Mutating a minibinder against a Halieaceae RNA 2',3'-cyclic phosphodiesterase

The target was an RNA 2',3'-cyclic phosphodiesterase from Halieaceae, or possibly one domain of it.

Target sequence: MRLFFALELPGNLALKIADWRQRQLPVLGRPVPPANFHITLAFLGEMREPQLEQLCAQTDELLERRTFTSAEIHLDQVGYWPRPGIYWLGPQRWPETLDELAGALSTRGNAVGARRKRGDFRPHLTLFRGCEEAPPAPTAGCSFGLPYRGFSLMESRNGRQGVSYNSIARWNFSSLNGC

Starting binder sequence: MSDDDDALFVYPGDVTVEDAYDPSGNAIARASFNEIKGYYRVRLLDKDGKVYQINAFRTEAEAREFVAIQKER

Predicted structure:
Amino acid sequence: MRLFFALELPGNLALKIADWRQRQLPVLGRPVPPANFHITLAFLGEMREPQLEQLCAQTDELLERRTFTSAEIHLDQVGYWPRPGIYWLGPQRWPETLDELAGALSTRGNAVGARRKRGDFRPHLTLFRGCEEAPPAPTAGCSFGLPYRGFSLMESRNGRQGVSYNSIARWNFSSLNGC
Amino acid sequence: MSDDDDALFVYPGDVTVEDAYDPSGNAIARASFNEIKGYYRVRLLDKDGKVYQINAFRTEAEAREFVAIQKER
């Protein structure tokens, strides 16, 4: 199974972003379907079922031992990465605790055998793939609020109609039972 | 000869707006305005001087704010 940790988008937000993309950007490459919109926190690569079981157990333990808080990021910037040829939407600024979460998830993946090099975390939502040239500025700006209360473990599968992503586990940040 | 990756993203009509450097003097960001296309771009450079990211902006203020953020990272 090809696995990664991600923030999922609410369906209404994904549709708003797709509508903005259609209205405000030229055709830059292959558009990512709104159903596939996400923000990757950590790539894990190919894993087998015993590694998946260990990963889920270690992720449960991470959330038991550390407190991560719900927050909101604002997707208000577009950018282009020439090497992978992708045009993306992301936040200009984001909470340091999101960096800490992404790093912790990457560390837990490596502990169960993912063996991924830790790179700089740059939260982004891919808008187009296969982009061969640096795109122009969008005709209008954007700011989409993305609240998150946890994260998902996603499976990437190649199908007859391209890539699809399925959530196979979800974690919500703790709130103390009280009151 | 060795400005080849940086030069791949320099276009006719580009005018320099601002360059940013790390403490070692390596360029980390190059902001330009294109007089022909009428918008701003910021190219981010890695340690080898390769362009790894390009952002486009409608205003100089947006481009300069983006460069300032890169200096903080």
């Amino acid at each position: 199974m090809r696995l990664f940790f991600a923030l999922e988008l609410p369906g209404n937000l994904a549709l708003k972003i797709a509508d903005w993309r259609q209205r405000q950007l030229p055709v830059l490459g292959r558009p990512v379907p709104p159903a596939n919109f996400h923000i990757t926190l950590a790539f894990l690569g190919e894993m087998r079922e015993p590694q998946l079981e260990q990963l889920c157990a270690q992720t449960d333990e991470l959330l038991e031992r550390r407190t991560f808080t719900s927050a909101e990021i604002h997707l208000d910037q577009v950018g282009y990465w020439p090497r992978p040829g992708i045009y993306w939407l992301g936040p200009q600024r984001w909470p340091e605790t999101l960096d800490e979460l992404a790093g912790a998830l990457s560390t837990r993946g490596n502990a169960v055998g993912a063996r991924r090099k830790r790179g700089d975390f740059r939260p982004h939502l891919t808008l187009f793939r296969g982009c061969e040239e640096a795109p122009p500025a969008p005709t209008a700006g954007c700011s989409f609020g993305l609240p998150y209360r946890g994260f998902s473990l996603m499976e990437s599968r190649n199908g007859r109609q391209g890539v699809s992503y399925n959530s196979i586990a979800r974690w919500n940040f703790s709130s103390l039972n009280g009151c | 000869m060795s400005d080849d990756d940086d030069a791949l993203f320099v276009y006719p009509g580009d005018v320099t707006v601002e360059d940013a450097y790390d403490p070692s003097g390596n360029a980390i960001a190059r902001a330009s305005f294109n007089e022909i296309k009428g918008y701003y771009r910021v190219r981010l450079l890695d340690k080898d001087g390769k362009v790894y990211q390009i952002n486009a902006f409608r205003t100089e203020a947006e481009a300069r704010e983006f460069v300032a953020i890169q200096k903080e990272r």

All structures and binding effects described here were predicted by computation, and none was measured in a laboratory.

The starting binder served as the reference for the first variant, Y39M. Y39, on the binder's third strand, lay against the target's loop residues P136 and A137. Predicted affinity worsened sharply. No reliable pose emerged, so the methionine's contacts could not be read. Aromatic rings pair well with proline, and a flexible chain may have been a poor substitute.

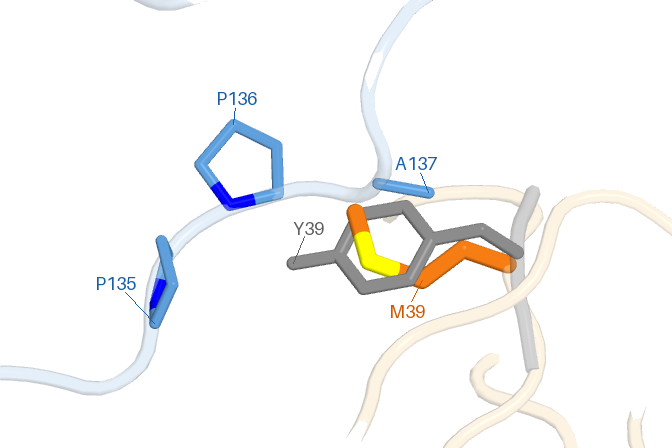
Y39M near target P135, P136 and A137, with the old side chain in gray, the new one in orange and target residues in blue. Throughout, dashed lines are the polar contacts of just the one model drawn; the text follows the consensus of the predictions, so the two can differ.

Y39W put a larger ring in place of the same tyrosine beside target P136 and A137. This mutation greatly weakened predicted affinity. Tryptophan kept P136 but lost A137, and a new hydrogen bond from binder R41 to the backbone of target P135 did not compensate. The site appeared to need tyrosine's size and shape as well as its aromatic character.

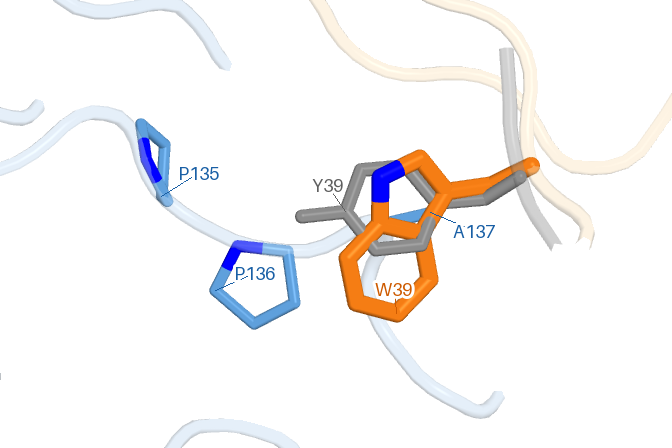
Y39W beside target P135, P136 and A137.

F66V changed a phenylalanine on the binder's second helix that rested on Q77, in a target strand. Carrying it, the binder was heavily impaired in predicted binding relative to the reference. Valine only grazed Q77. It was probably too short to span the gap, and its branching near the backbone also suits helices poorly.

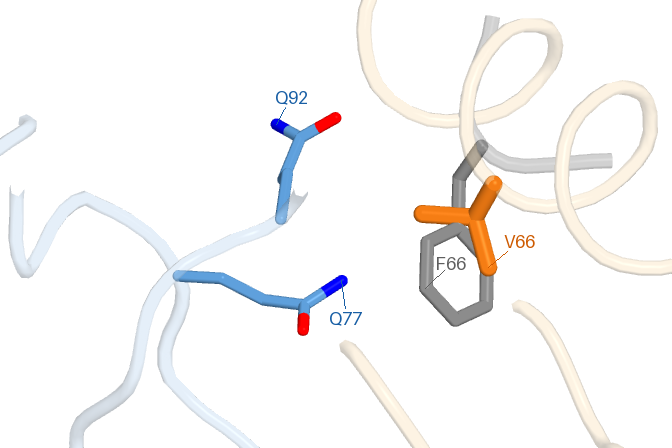
F66V with target Q77 and Q92.

I54T altered the binder's fourth strand, where I54 made a backbone-to-backbone hydrogen bond with target Y80 and nestled against Y80 and A134. Modelled affinity fell steeply. Threonine preserved the backbone bond but neither side-chain contact. Elsewhere, binder F9 left target P82, and binder R41 bonded to the backbone of target P135. The nonpolar bulk of isoleucine seemed to matter beyond the strand pairing itself.

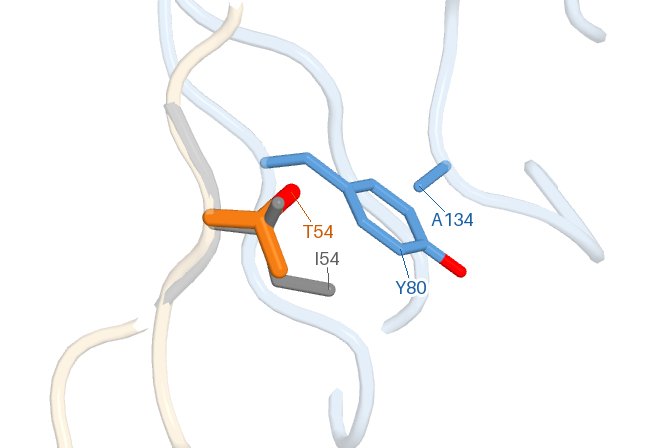
I54T with target Y80 and A134.

I54L replaced that isoleucine, between target Y80 and A134, with its isomer. The change weakened predicted affinity. Leucine retained the backbone bond and the Y80 contact, but reached target P82 instead of A134. Its greasy bulk may explain why it cost less than threonine, while its different branching apparently fitted less well than isoleucine's.

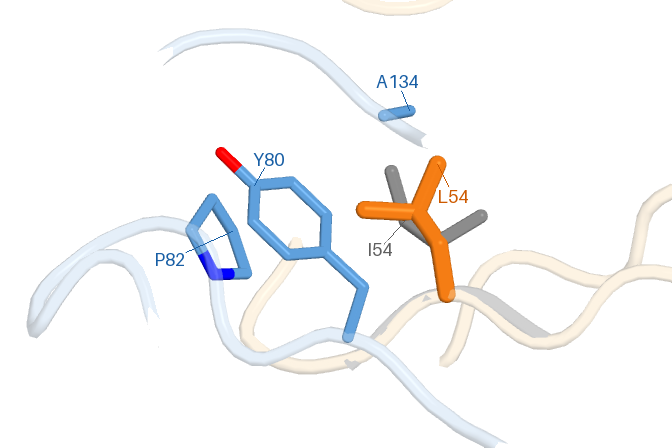
I54L among target Y80, P82 and A134.

F9M changed a residue on the binder's first helix that touched the target's loop residue P82. With it, the binder was essentially unchanged in predicted binding. Methionine made the same contact, suggesting that a ring was not required here. The reference kept F9.

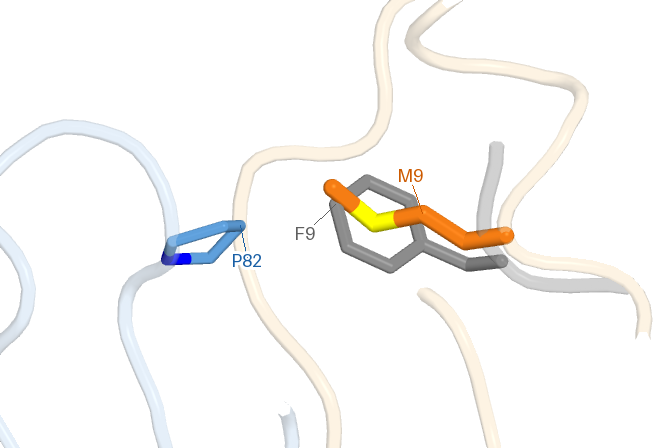
F9M next to target P82.

F57E introduced an acid on the binder's fourth strand, where phenylalanine had only brushed target A137. Computed affinity worsened. Glutamate lightly touched target Q77 and A137, while binder N55 gained contact with Q77 and binder R41 bonded to the backbone of target P135. These contacts did not explain the loss. Possibly the ring had supported the binder's own fold.

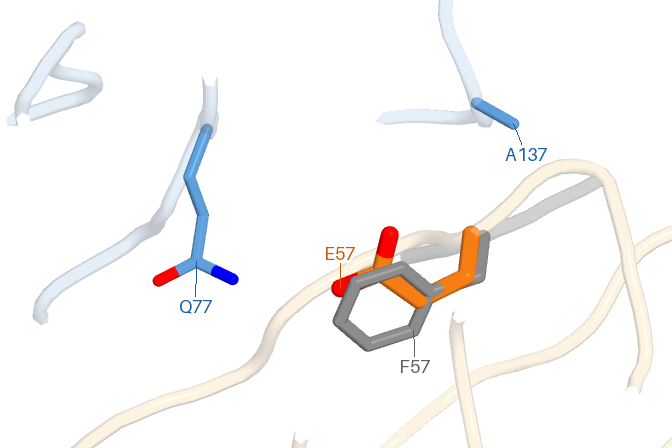
F57E with target Q77 and A137.

A56Y enlarged a small residue on the binder's fourth strand that sat against target P136 and A137. It severely weakened predicted affinity. The complex had no trustworthy pose from which to read contacts. A plausible cause was that tyrosine could not fit the space alanine had occupied.

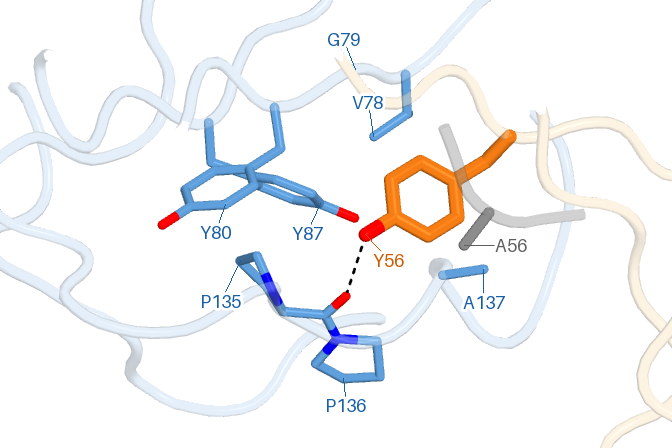
A56Y with target V78, G79, Y80, Y87 and P135 to A137.

I69K placed a positive charge on the binder's second helix, where isoleucine leaned on the target's loop residues Q92 and R93. Carrying it, the binder was predicted to bind far more weakly than the reference. Lysine scarcely reached either residue, and binder R73 lost its hydrogen bond to the backbone of Q92. Lost nonpolar packing and repulsion from R93 could both have contributed.

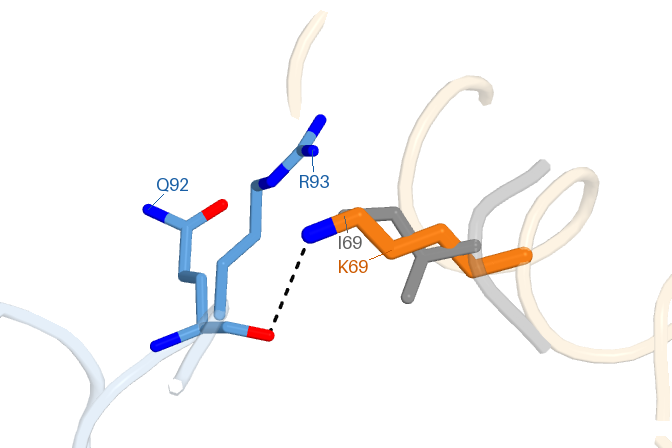
I69K beside target Q92 and R93.

A56W put the largest side chain in place of the alanine facing target P136 and A137. Predicted affinity declined, though less than with tyrosine. Tryptophan touched target V78, G79, Y80, Y87, A134 and A137. Binder D4 gained contacts with target Y80 and the A134 backbone, and binder E65 formed a salt bridge with target R93. However, binder F9, Y39 and I54 lost their contacts with target P82, P136 and A134, respectively. The ring seemed to find room only by disturbing its neighbours, so its broad contact brought no net gain.

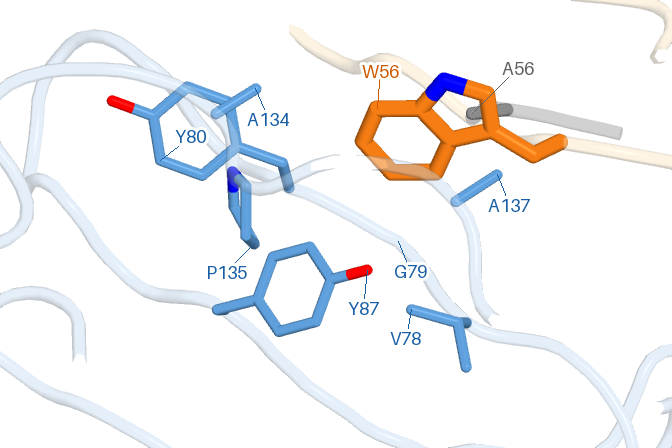
A56W with target V78, G79, Y80, Y87, A134, P135 and A137.

F66L exchanged the binder ring resting on target Q77 for a medium-sized aliphatic side chain. The exchange weakened modelled affinity. Leucine only skimmed target Q77 and Q92. Binder I54 picked up target P82 and binder E65 picked up Q92, but binder R73 lost its bond to the Q92 backbone. The order of phenylalanine, leucine and then valine suggested that reach toward Q77 mattered.

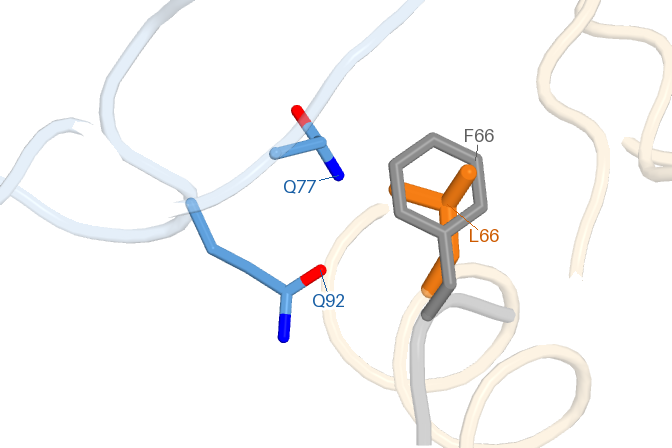
F66L with target Q77 and Q92.

A56P substituted a compact ring for the binder alanine against target P136 and A137. Carrying it, the binder was improved in predicted binding. Proline kept both contacts and added target V78. It probably filled a small nonpolar space without the crowding of an aromatic ring, and it may also have stiffened the backbone. This variant became the reference.

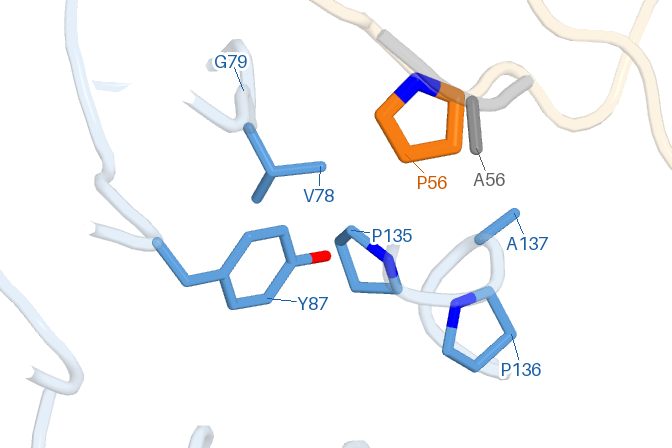
A56P with target V78, G79, Y87 and P135 to A137.

P56T replaced that proline, which touched target V78, P136 and A137, with a small polar residue. Predicted affinity dropped far below that of the new reference. Threonine held P136 and A137 and hydrogen-bonded to the backbone of target P135, but lost V78. Binder R41 also gained bonds to the target backbone at A134 and P135. The added polar contacts apparently could not replace proline's nonpolar fit or rigidity.

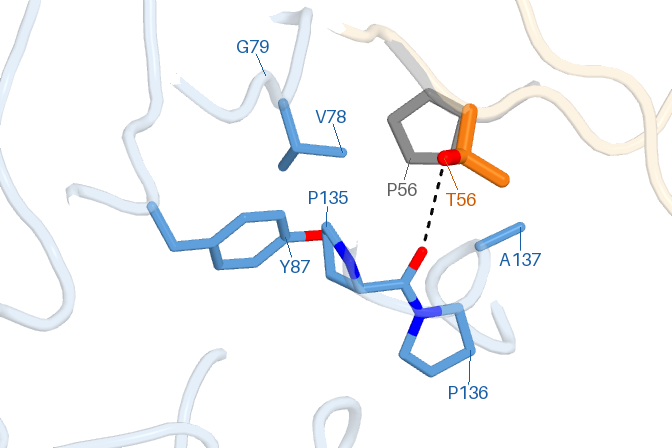
P56T with target V78, G79, Y87 and P135 to A137.

Q70E added a negative charge on the binder's second helix, at a glutamine with no consistent target contact. The mutation improved predicted affinity. Glutamate formed a salt bridge with the target's loop residue R122, and binder Q53 now touched and hydrogen-bonded to that arginine too. The acid likely held R122 where both binder residues could use it, and may have offset the nearby positive charge of binder R73. The variant, with both A56P and Q70E, became the reference.

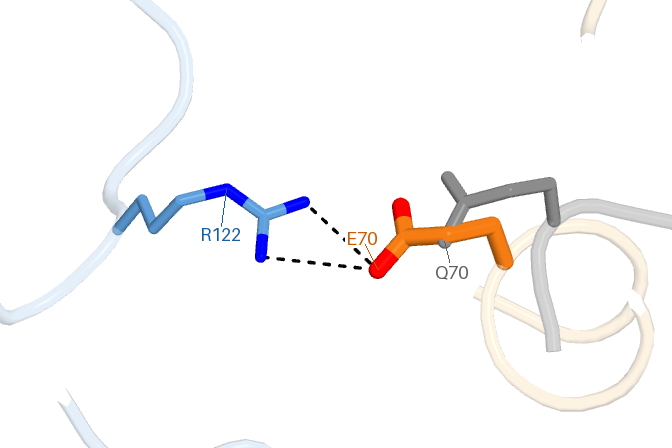
Q70E beside target R122.

Q53E made the same substitution on the binder's fourth strand, where Q53 hydrogen-bonded to target W81 and R122 and lay against W81, W88 and R122. With it, the binder was impaired in predicted binding. Glutamate kept the W81 bond and both tryptophan contacts and formed a salt bridge with R122, while binder D4 gained contacts with target E133 and A134. The contacts alone did not account for the decline. Shielding a charge from water beside two tryptophans may have been costly, especially with binder E70 already engaging R122.

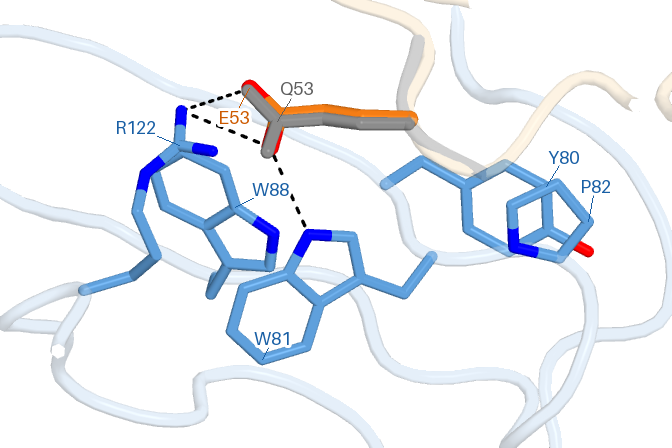
Q53E with target Y80, W81, P82, W88 and R122.

I54S put a small polar side chain at the binder position that paired with the backbone of target Y80 and touched Y80 and A134. Computed affinity worsened greatly. The pose shifted, and serine made no lasting target contact, losing even the backbone bond. As with threonine, the likely cause was too little nonpolar bulk to seat the strand.

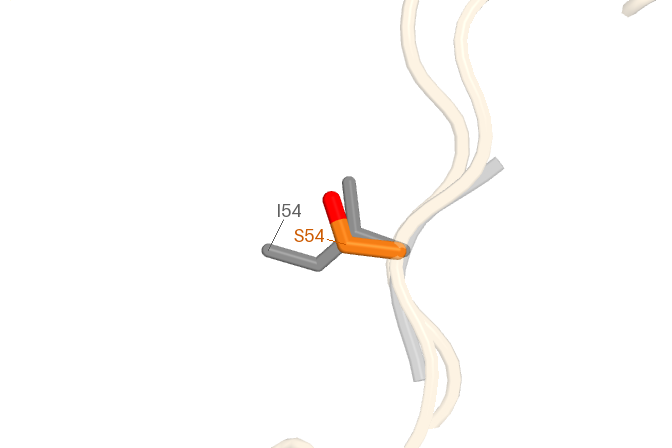
I54S, with the old binder overlaid on the new pose and no target residues drawn.

R73K changed the binder's C-terminal residue, which hydrogen-bonded to the backbone of target Q92, lay on target W94 and sat near the like-charged target R122. This weakened predicted affinity. Lysine lost both favorable contacts yet remained near R122. Arginine's flat guanidinium group, able to donate hydrogen bonds and lie against a ring, seemed to matter more than its charge.

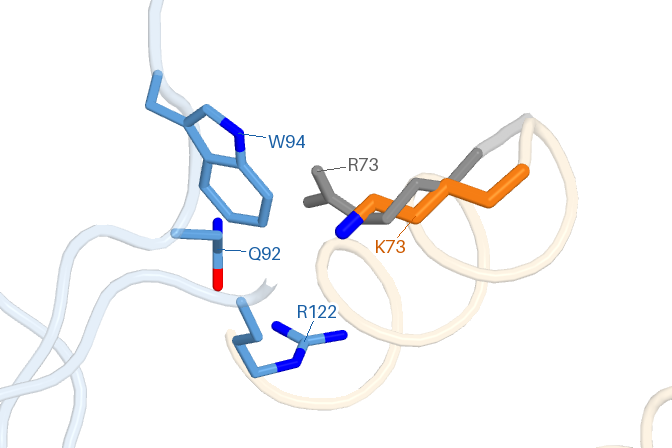
R73K with target Q92, W94 and R122.

The best design overall was the starting binder with A56P and Q70E. Its interface was modelled with confidence, and it was predicted to bind far better than the start.

Final binder sequence: MSDDDDALFVYPGDVTVEDAYDPSGNAIARASFNEIKGYYRVRLLDKDGKVYQINPFRTEAEAREFVAIEKER

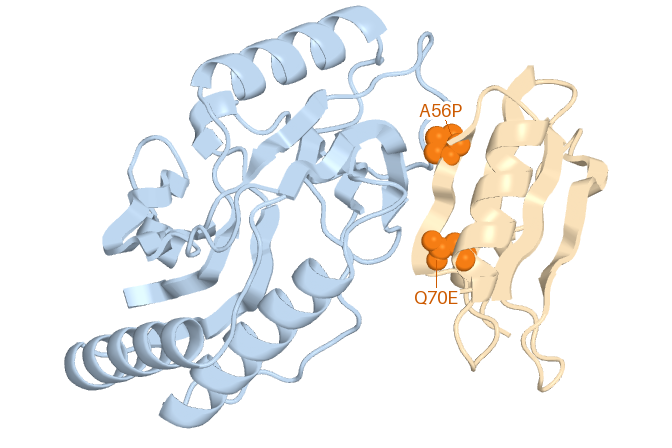
The final complex, with the target in pale blue, the binder in pale orange and side chains that differ from the start as orange spheres.

The predictions favored a binder whose fourth strand paired with the target, through the backbone of binder I54 at target Y80 and a hydrogen bond from binder N55 to the backbone of target V78. On that strand they preferred neutral glutamine at 53 against target W81, W88 and R122, isoleucine at 54 against Y80 and A134, and proline at 56 against V78, P136 and A137. Tyrosine at binder position 39 best covered target P136 and A137.

Along the binder's second helix and tail, they favored phenylalanine at 66 for target Q77, nonpolar isoleucine at 69 for Q92 and R93, glutamate at 70 for R122, and arginine at 73 for Q92 and W94. Binder position 9 tolerated methionine, while phenylalanine at 57 was worth keeping despite its slight contact.

The changes to avoid, by these predictions, were aromatic or polar side chains at binder position 56, small polar ones at 54, smaller ones at 66, methionine or tryptophan at 39, lysine at 69 or 73, and glutamate at 53 or 57. Extra hydrogen bonds generally failed to make up for lost packing, and added charge helped where it gave a previously idle position an oppositely charged partner.